The target is MazF from Cyanobacterium aponinum, a member of the toxin family of bacterial MazE/MazF toxin-antitoxin systems. The site centers on a stretch of strand and loop, flanked by a glycine-rich loop and several charged side chains.

Target sequence: MSDFDVFPRQGEIYLCRASKQSGDTKKRPVVVVSLDVRNQYSSTVLVVPFSSFIEGIENNPCRVLVKKGEGGLMVDSVAMADLITNIKKNYLESSVYGVISQSYLTKIQRAISLSMGVFL

The starting binder is a 119-residue nanobody: QVQLVESGGGLVQAGGSLRLSCGASGTTSGINSVGWYRQASGKQRELVASIYRNGVIRYADSVKGRFTISRDNAKNTVYLQMNSLKPEDTAVYYCKAQEPLEGGALDYWGQGTQVTVSS

Predicted complex (target, then binder):
């Protein structure tokens, strides 16, 4: 095993620490959406956060409903693709929380593209 | 609440095959993933393969194409078929089950089974 072989991979869900600026101590699930070559060699990854607040999801095409149980998620959750963000790898907890299916990853990728005005 | 028992380890010549089994008992309905890890003497424990409830499978690069993880839900058992074994595969193999919790996860480990590959 080499340290370069242990990195967050696309589609993996991690619990991550809240931003130190916010003072929020609640750990939140995020899904890694960046390419694995970037995930391996950068100190940061691109993630999409989940929220358990699901009201109004049908009015926001940049949000993807992910059913309870998928990726280990404890409740129906919203992948907020329009809130894609860059975070340091050390903000992710060291164990993989779960992995989303390819079909959900594809939906989230499409929602990211839509949030940038690219229609796939 | 979940007990894991590995079996199927042993001594085998290079190029040979073994099938490891991880039998789970207790309340297994909350388990989201089962994985195989290995620890060679003097080295850190490393992931070999994992299978998730939604069917996603992950392998370490060093075992891709040679090892296959599979699941029999009726028997509550996860298997690791190890083909084309090399001396570098010699290690204690551990089964781990992971149960998601709010804000974390609970890991269950088996006791391990020795795999020795002679050249």
């Amino acid at each position: 095993m080499s340290d370069f072989d242990v990195f967050p991979r696309q589609g993996e869900i991690y619990l991550c620490r809240a931003s130190k600026q916010s003072g929020d101590t609640k750990k939140r699930p995020v899904v890694v959406v960046s390419l694995d070559v970037r995930n391996q060699y950068s100190s940061t990854v691109l993630v999409v956060p989940f929220s358990s607040f699901i009201e109004g999801i049908e009015n926001n095409p940049c949000r993807v409903l992910v059913k309870k149980g998928e990726g280990g998620l404890m409740v129906d959750s919203v992948a907020m693709a329009d809130l894609i963000t860059n975070i340091k790898k050390n903000y992710l907890e060291s164990s993989v929380y779960g992995v989303i299916s390819q079909s959900y990853l594809t939906k989230i990728q499409r929602a990211i593209s839509l949030s940038m005005g690219v229609f796939l | 609440q979940v007990q894991l028992v590995e079996s199927g380890g042993g001594l085998v010549q290079a190029g040979g095959s073994l099938r490891l089994s991880c039998g789970a008992s207790g309340t297994t309905s909350g388990i989201n993933s089962v994985g195989w890890y290995r620890q060679a003497s003097g080295k850190q424990r490393e992931l070999v393969a994992s299978i998730y409830r939604n069917g996603v499978i992950r392998y370490a690069d060093s075992v891709k194409g040679r090892f296959t993880i599979s699941r029999d839900n009726a028997k509550n058992t996860v298997y690791l078929q190890m083909n084309s074994l090399k001396p570098e595969d010699t290690a204690v193999y551990y089964c781990k089950a992971q149960e998601p919790l709010e804000g974390g996860a609970l890991d269950y480990w088996g006791q391990g089974t020795q795999v020795t590959v002679s050249s």

Numbering is sequential along each chain, with no antibody scheme. Every structure and binding effect here comes from computation, and none has been measured.

At the start, the binder's CDR2 packs Tyr52 and Val56 around target Gly98 and Val99. Its Asn54 hydrogen-bonds to target Glu70 and the Val99 backbone, while its Arg58 pairs with Glu12 and bonds to the Gln10 backbone. CDR3 lies along target Val96 and Tyr97. Mutated residues are always the binder's, and each design is compared with the working design, meaning the best so far.

The first design is V56I, enlarging the CDR2 valine that packs on target Val99. With this mutation, predicted binding weakens sharply. No reliable pose emerges, so there are no contacts to explain why, and the starting sequence stays.

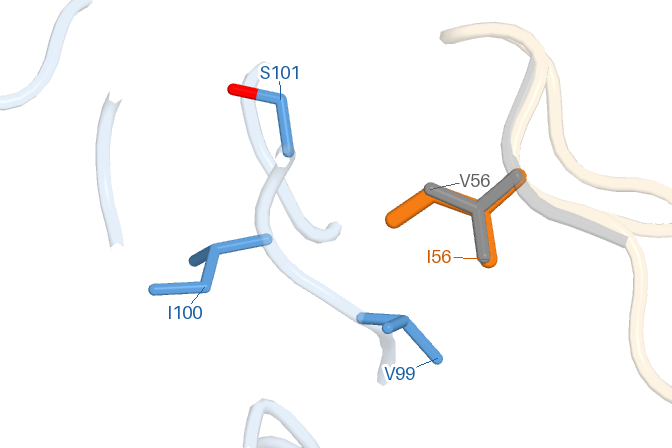
V56I laid onto the earlier pose near target Val99, Ile100 and Ser101, with the old side chain gray, the new one orange and target residues blue. In every panel, a dashed line is a polar contact in that particular model; the discussion ignores those that don't recur across predictions.

Next come L101R, G103Y and A105Q together in CDR3. Leu101 grazes target Met74 and Tyr97, Gly103 grazes Leu15 and Lys27, and Ala105 has no steady partner. Provided these mutations are present, the binder's hold is predicted to tighten, and this becomes the working design. Arg101 makes a backbone hydrogen bond to target Tyr97, Tyr103 packs on Lys26, and Gln105 brushes Ser95 through Tyr97. The loop seems better engaged, but no single mutation can be credited.

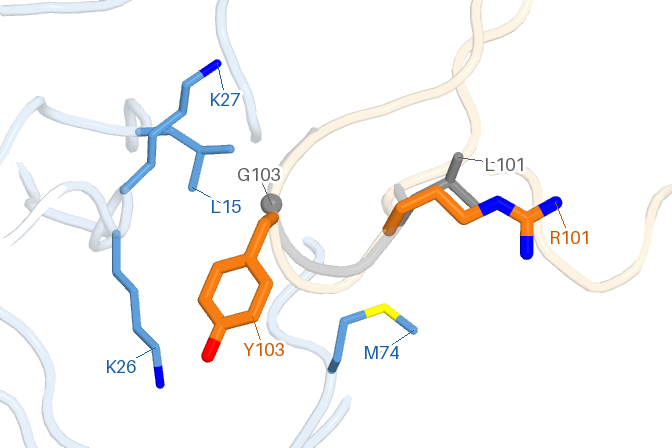
G103Y and L101R with target Leu15, Lys26, Lys27 and Met74.

Q98N shortens a CDR3 glutamine that hydrogen-bonds to the target's Val96 backbone. It comes out as affinity-enhancing in the prediction and is carried forward. Asn98 only skims Val96 and Tyr97, and binder Glu46 loses its packing on target Met1. However, binder Tyr52 now packs on Val96, and Gln105 bonds to target Glu93 and the Ser95 backbone. The shorter side chain probably lets its neighbors settle closer.

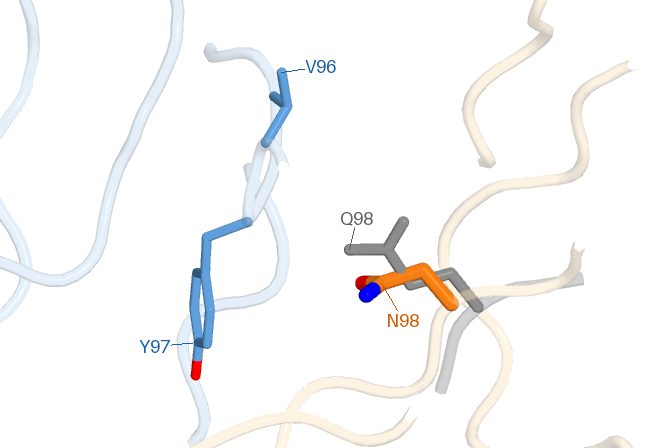
Q98N beside target Val96 and Tyr97.

V56I is then tried on this background, where Val56 still packs on target Val99. The variant's predicted binding roughly matches the working design, and valine stays. Ile56 keeps the packing, while binder Asn54 loses its bond to target Glu70. The extra methyl group helps in neither background, and its cost apparently depends on the rest of the interface.

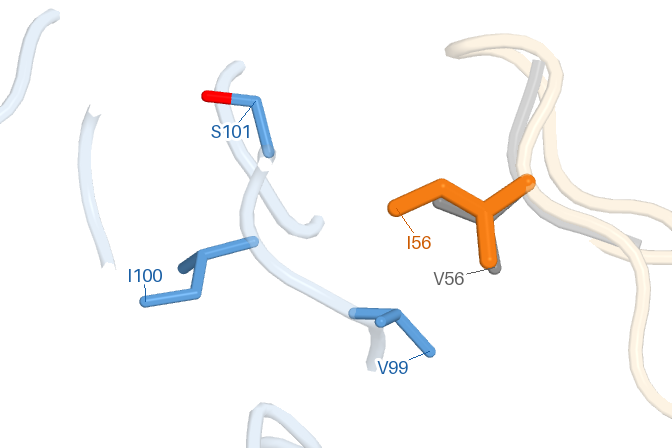
V56I with target Val99, Ile100 and Ser101.

Y103L puts a branched aliphatic side chain in place of the ring resting on target Lys26. It appears to compromise modeled binding and is dropped. Leu103 leaves Lys26 and only grazes Lys27, so it may add bulk without finding a surface that fits.

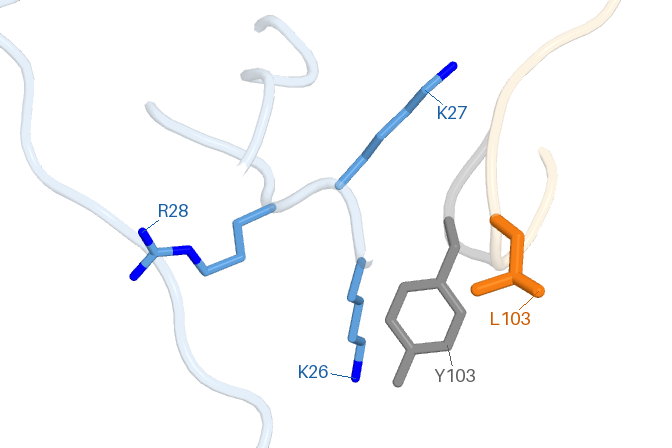
Y103L near target Lys26, Lys27 and Arg28.

Y103G removes that same Lys26-facing side chain altogether. This sequence is predicted to bind about as tightly as before, and tyrosine stays. Gly103 makes only glancing contact with target Leu15 and Lys27. The Lys26 packing thus looks dispensable, which suggests leucine's trouble is its own shape or its effect on the loop.

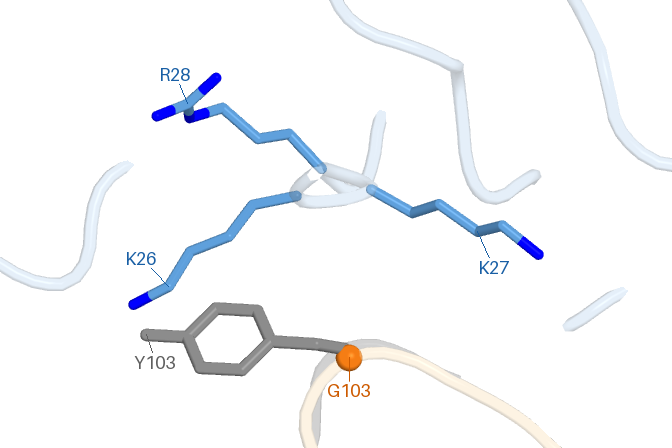
Y103G near target Lys26, Lys27 and Arg28.

Q105K changes a glutamine that packs on target Leu15 and Tyr97 and bonds to Glu93 and the Ser95 backbone. With lysine here, predicted binding weakens, so Gln105 stays. Lys105 bonds to Ser95 and packs on Ser95 and Tyr97, but forms no salt bridge with Glu93. The binder also loses the Tyr52 contact with Val96 and the Asp107 bond to Ser95. An amide, which both donates and accepts hydrogen bonds, seems to suit this spot better than a positive charge.

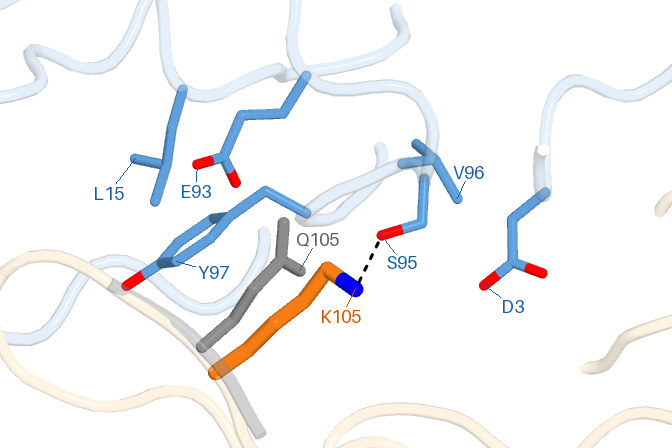
Q105K among target Asp3, Leu15, Glu93, Ser95, Val96 and Tyr97.

Y103F takes the hydroxyl off the tyrosine lying against target Lys26. The binder's hold is expected to stay about the same, and the working design stands. Phe103 packs on Lys26 too, so the hydroxyl appears to add little.

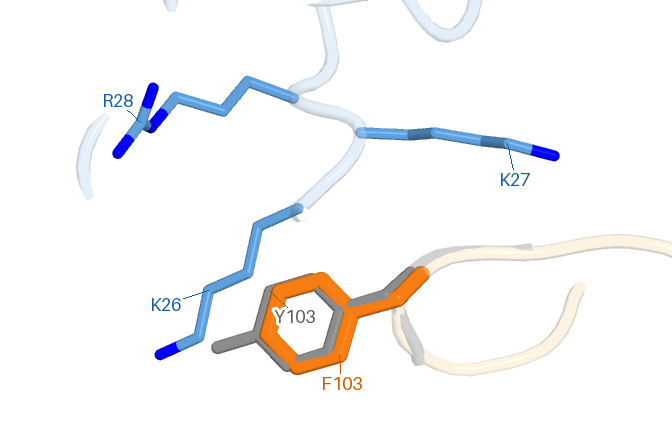
Y103F near target Lys26, Lys27 and Arg28.

K96N replaces a lysine at the base of CDR3 that only just reaches target Ser95. The prediction marks it as affinity-reducing, and it is not kept. Asn96 has no steady target contact, and the binder loses Tyr52 packing on Val96, the Gln105 bond to Glu93 and the Asp107 bond to Ser95. Lys96 may help by holding the loop in position.

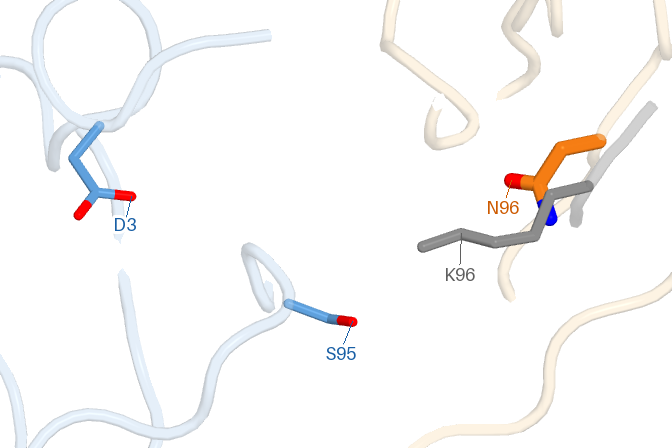
K96N with target Asp3 and Ser95.

Another design combines R58G, N98S and Y103N. Arg58 forms the salt bridge with target Glu12, Asn98 skims Val96 and Tyr97, and Tyr103 rests on Lys26. Its predicted binding falls far below the working design, with no trustworthy pose, and it is discarded. Losing the salt bridge is a plausible cause, but it can't be separated from the other mutations.

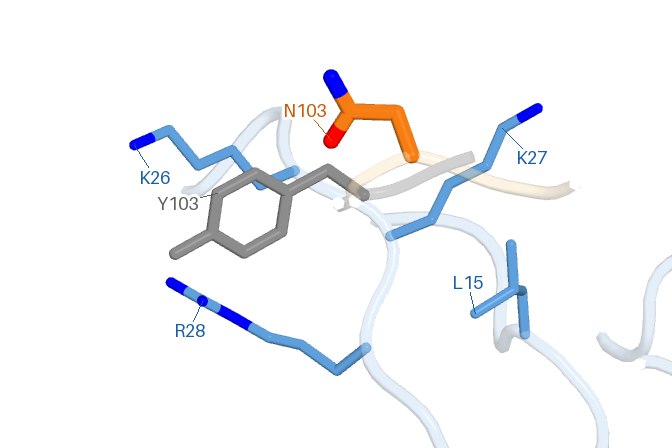
Y103N laid onto the earlier pose near target Leu15, Lys26, Lys27 and Arg28.

R101A trims an arginine whose bond to target Tyr97 runs through its own backbone. This appears to cut modeled binding severely, so Arg101 stays. Ala101 keeps the backbone bond, while binder Gln105 loses target Glu93. The contacts don't explain so large a drop, though the arginine may influence loop shape or electrostatics.

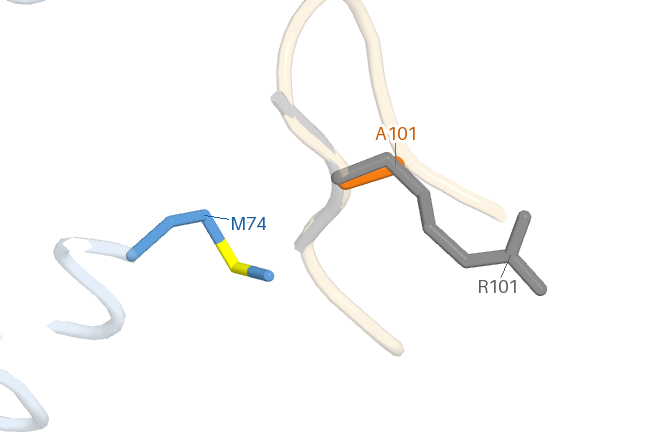
R101A near target Met74.

P100W, G104V and Q105T arrive together. Pro100 packs on target Gly72 and Tyr97, Gly104 grazes Leu15 and Tyr97, and Gln105 bonds to Glu93 and Ser95. This sequence is predicted to bind far more loosely and is set aside. No dependable pose is found. Added bulk, lost proline rigidity or the missing amide could each be responsible.

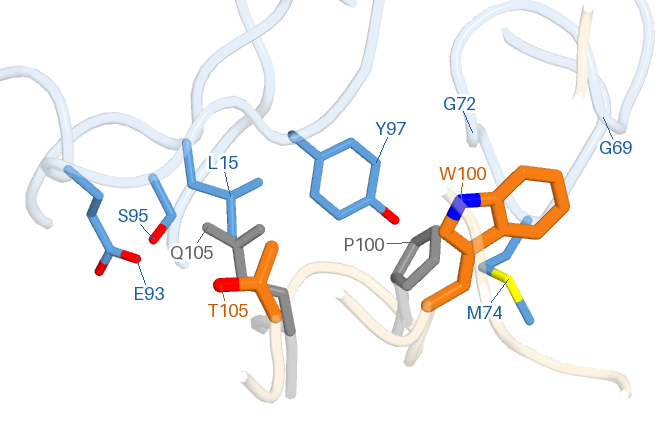
Q105T and P100W with target Leu15, Gly69, Gly72, Met74, Glu93, Ser95 and Tyr97.

G104S adds a small polar side chain where glycine lightly touches target Leu15 and Tyr97. With it, predicted binding improves, and it joins the working design. Ser104 has the same light contacts, so they don't account for the gain. Serine may simply make the loop less floppy.

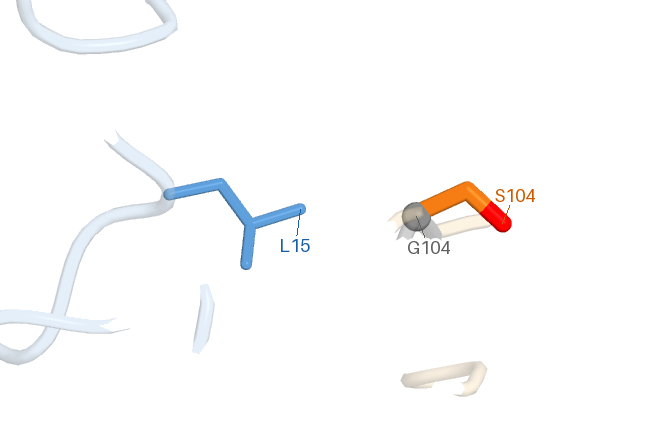
G104S beside target Leu15.

D107Y swaps out the CDR3 aspartate that hydrogen-bonds to target Ser95. With tyrosine present, the binder's hold is expected to loosen, so Asp107 stays. Tyr107 still bonds to Ser95 and packs on it as well, which leaves the decline unexplained. The aspartate's charge or compact size may matter.

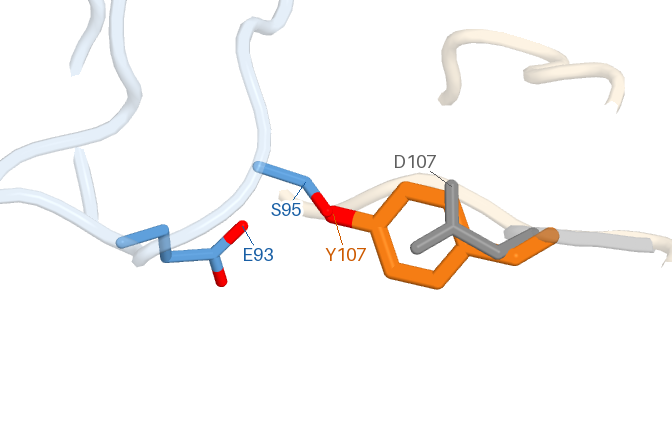
D107Y with target Glu93 and Ser95.

N98R puts a long, charged side chain where asparagine skims target Val96 and Tyr97. It is predicted to be strongly affinity-reducing and is dropped. Arg98 gains a salt bridge with target Asp3 and a bond to the Val96 backbone, but binder Gln105 loses Glu93 and Asp107 loses Ser95. As with glutamine, a longer residue here reaches Val96, seemingly at its neighbors' expense.

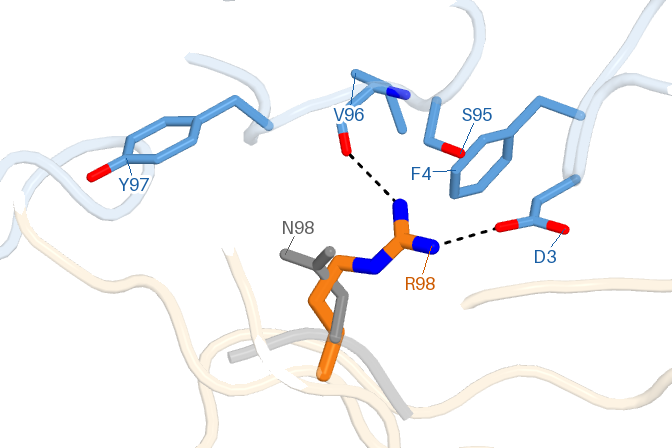
N98R with target Asp3, Phe4, Ser95, Val96 and Tyr97.

N32L changes a CDR1 asparagine that lightly touches target Gly69, Gly71, Gly72, Tyr97 and Gly98. The variant's computed binding falls far short of the working design, so Asn32 stays. Leu32 packs on Gly72, and binder Asn98 gains a bond to the Tyr97 backbone, neither of which explains the loss. Exposed backbone in the glycine-rich loop may prefer a polar neighbor.

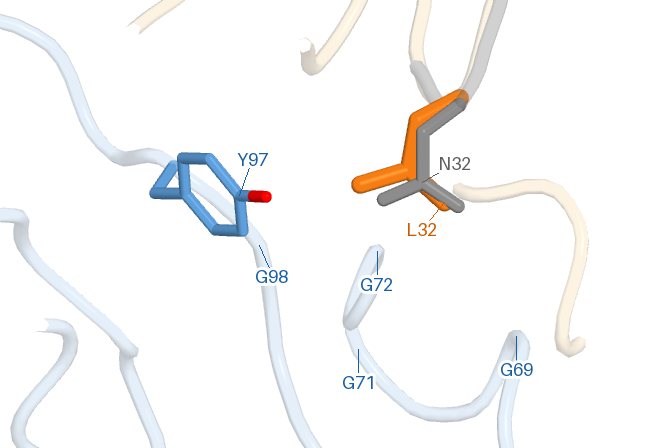
N32L with target Gly69, Gly71, Gly72, Tyr97 and Gly98.

The best design overall carries Q98N, L101R, G103Y, G104S and A105Q. It is predicted to bind far better than the start, with a confidently modeled interface, although binder Lys64 sits near the like-charged target Arg9.

Final sequence: QVQLVESGGGLVQAGGSLRLSCGASGTTSGINSVGWYRQASGKQRELVASIYRNGVIRYADSVKGRFTISRDNAKNTVYLQMNSLKPEDTAVYYCKANEPREYSQLDYWGQGTQVTVSS

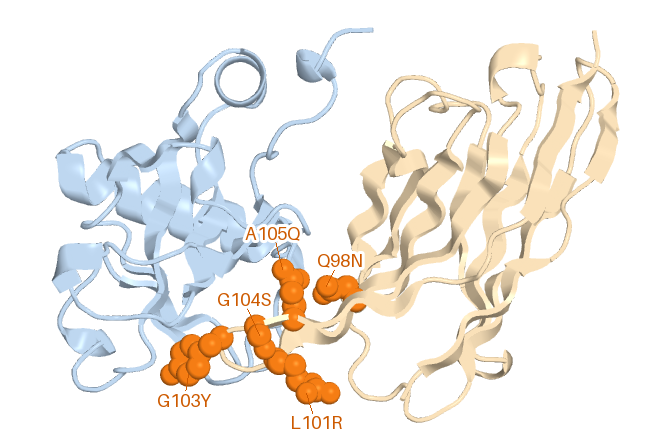
The final complex, with the target pale blue, the binder pale orange and side chains that differ from the start as orange spheres.

For this target, the predictions favor a binder that grips the Ser95 to Val99 stretch with both CDR2 and CDR3. In CDR2, that means aromatic Tyr52 and compact Val56 on the target's Val99 patch, Asn54 bonding to Glu70, and positive Arg58 facing Glu12. In CDR3, it means Pro100 against target Gly72, Met74 and Tyr97, Arg101 at Tyr97, the Gln105 amide at Glu93 and Ser95, and Asp107 at Ser95. Binder Lys96, a short Asn98 and a small Ser104 are also favored despite little direct contact, while position 103 accepts an aromatic ring or glycine.

The predictions argue against leucine at binder positions 32 or 103, long side chains at 98, lysine at 105, tyrosine at 107, and shortening Lys96 or Arg101. Above all, they disfavor gaining a local contact at the cost of the hydrogen bonds around target Glu93 and Ser95.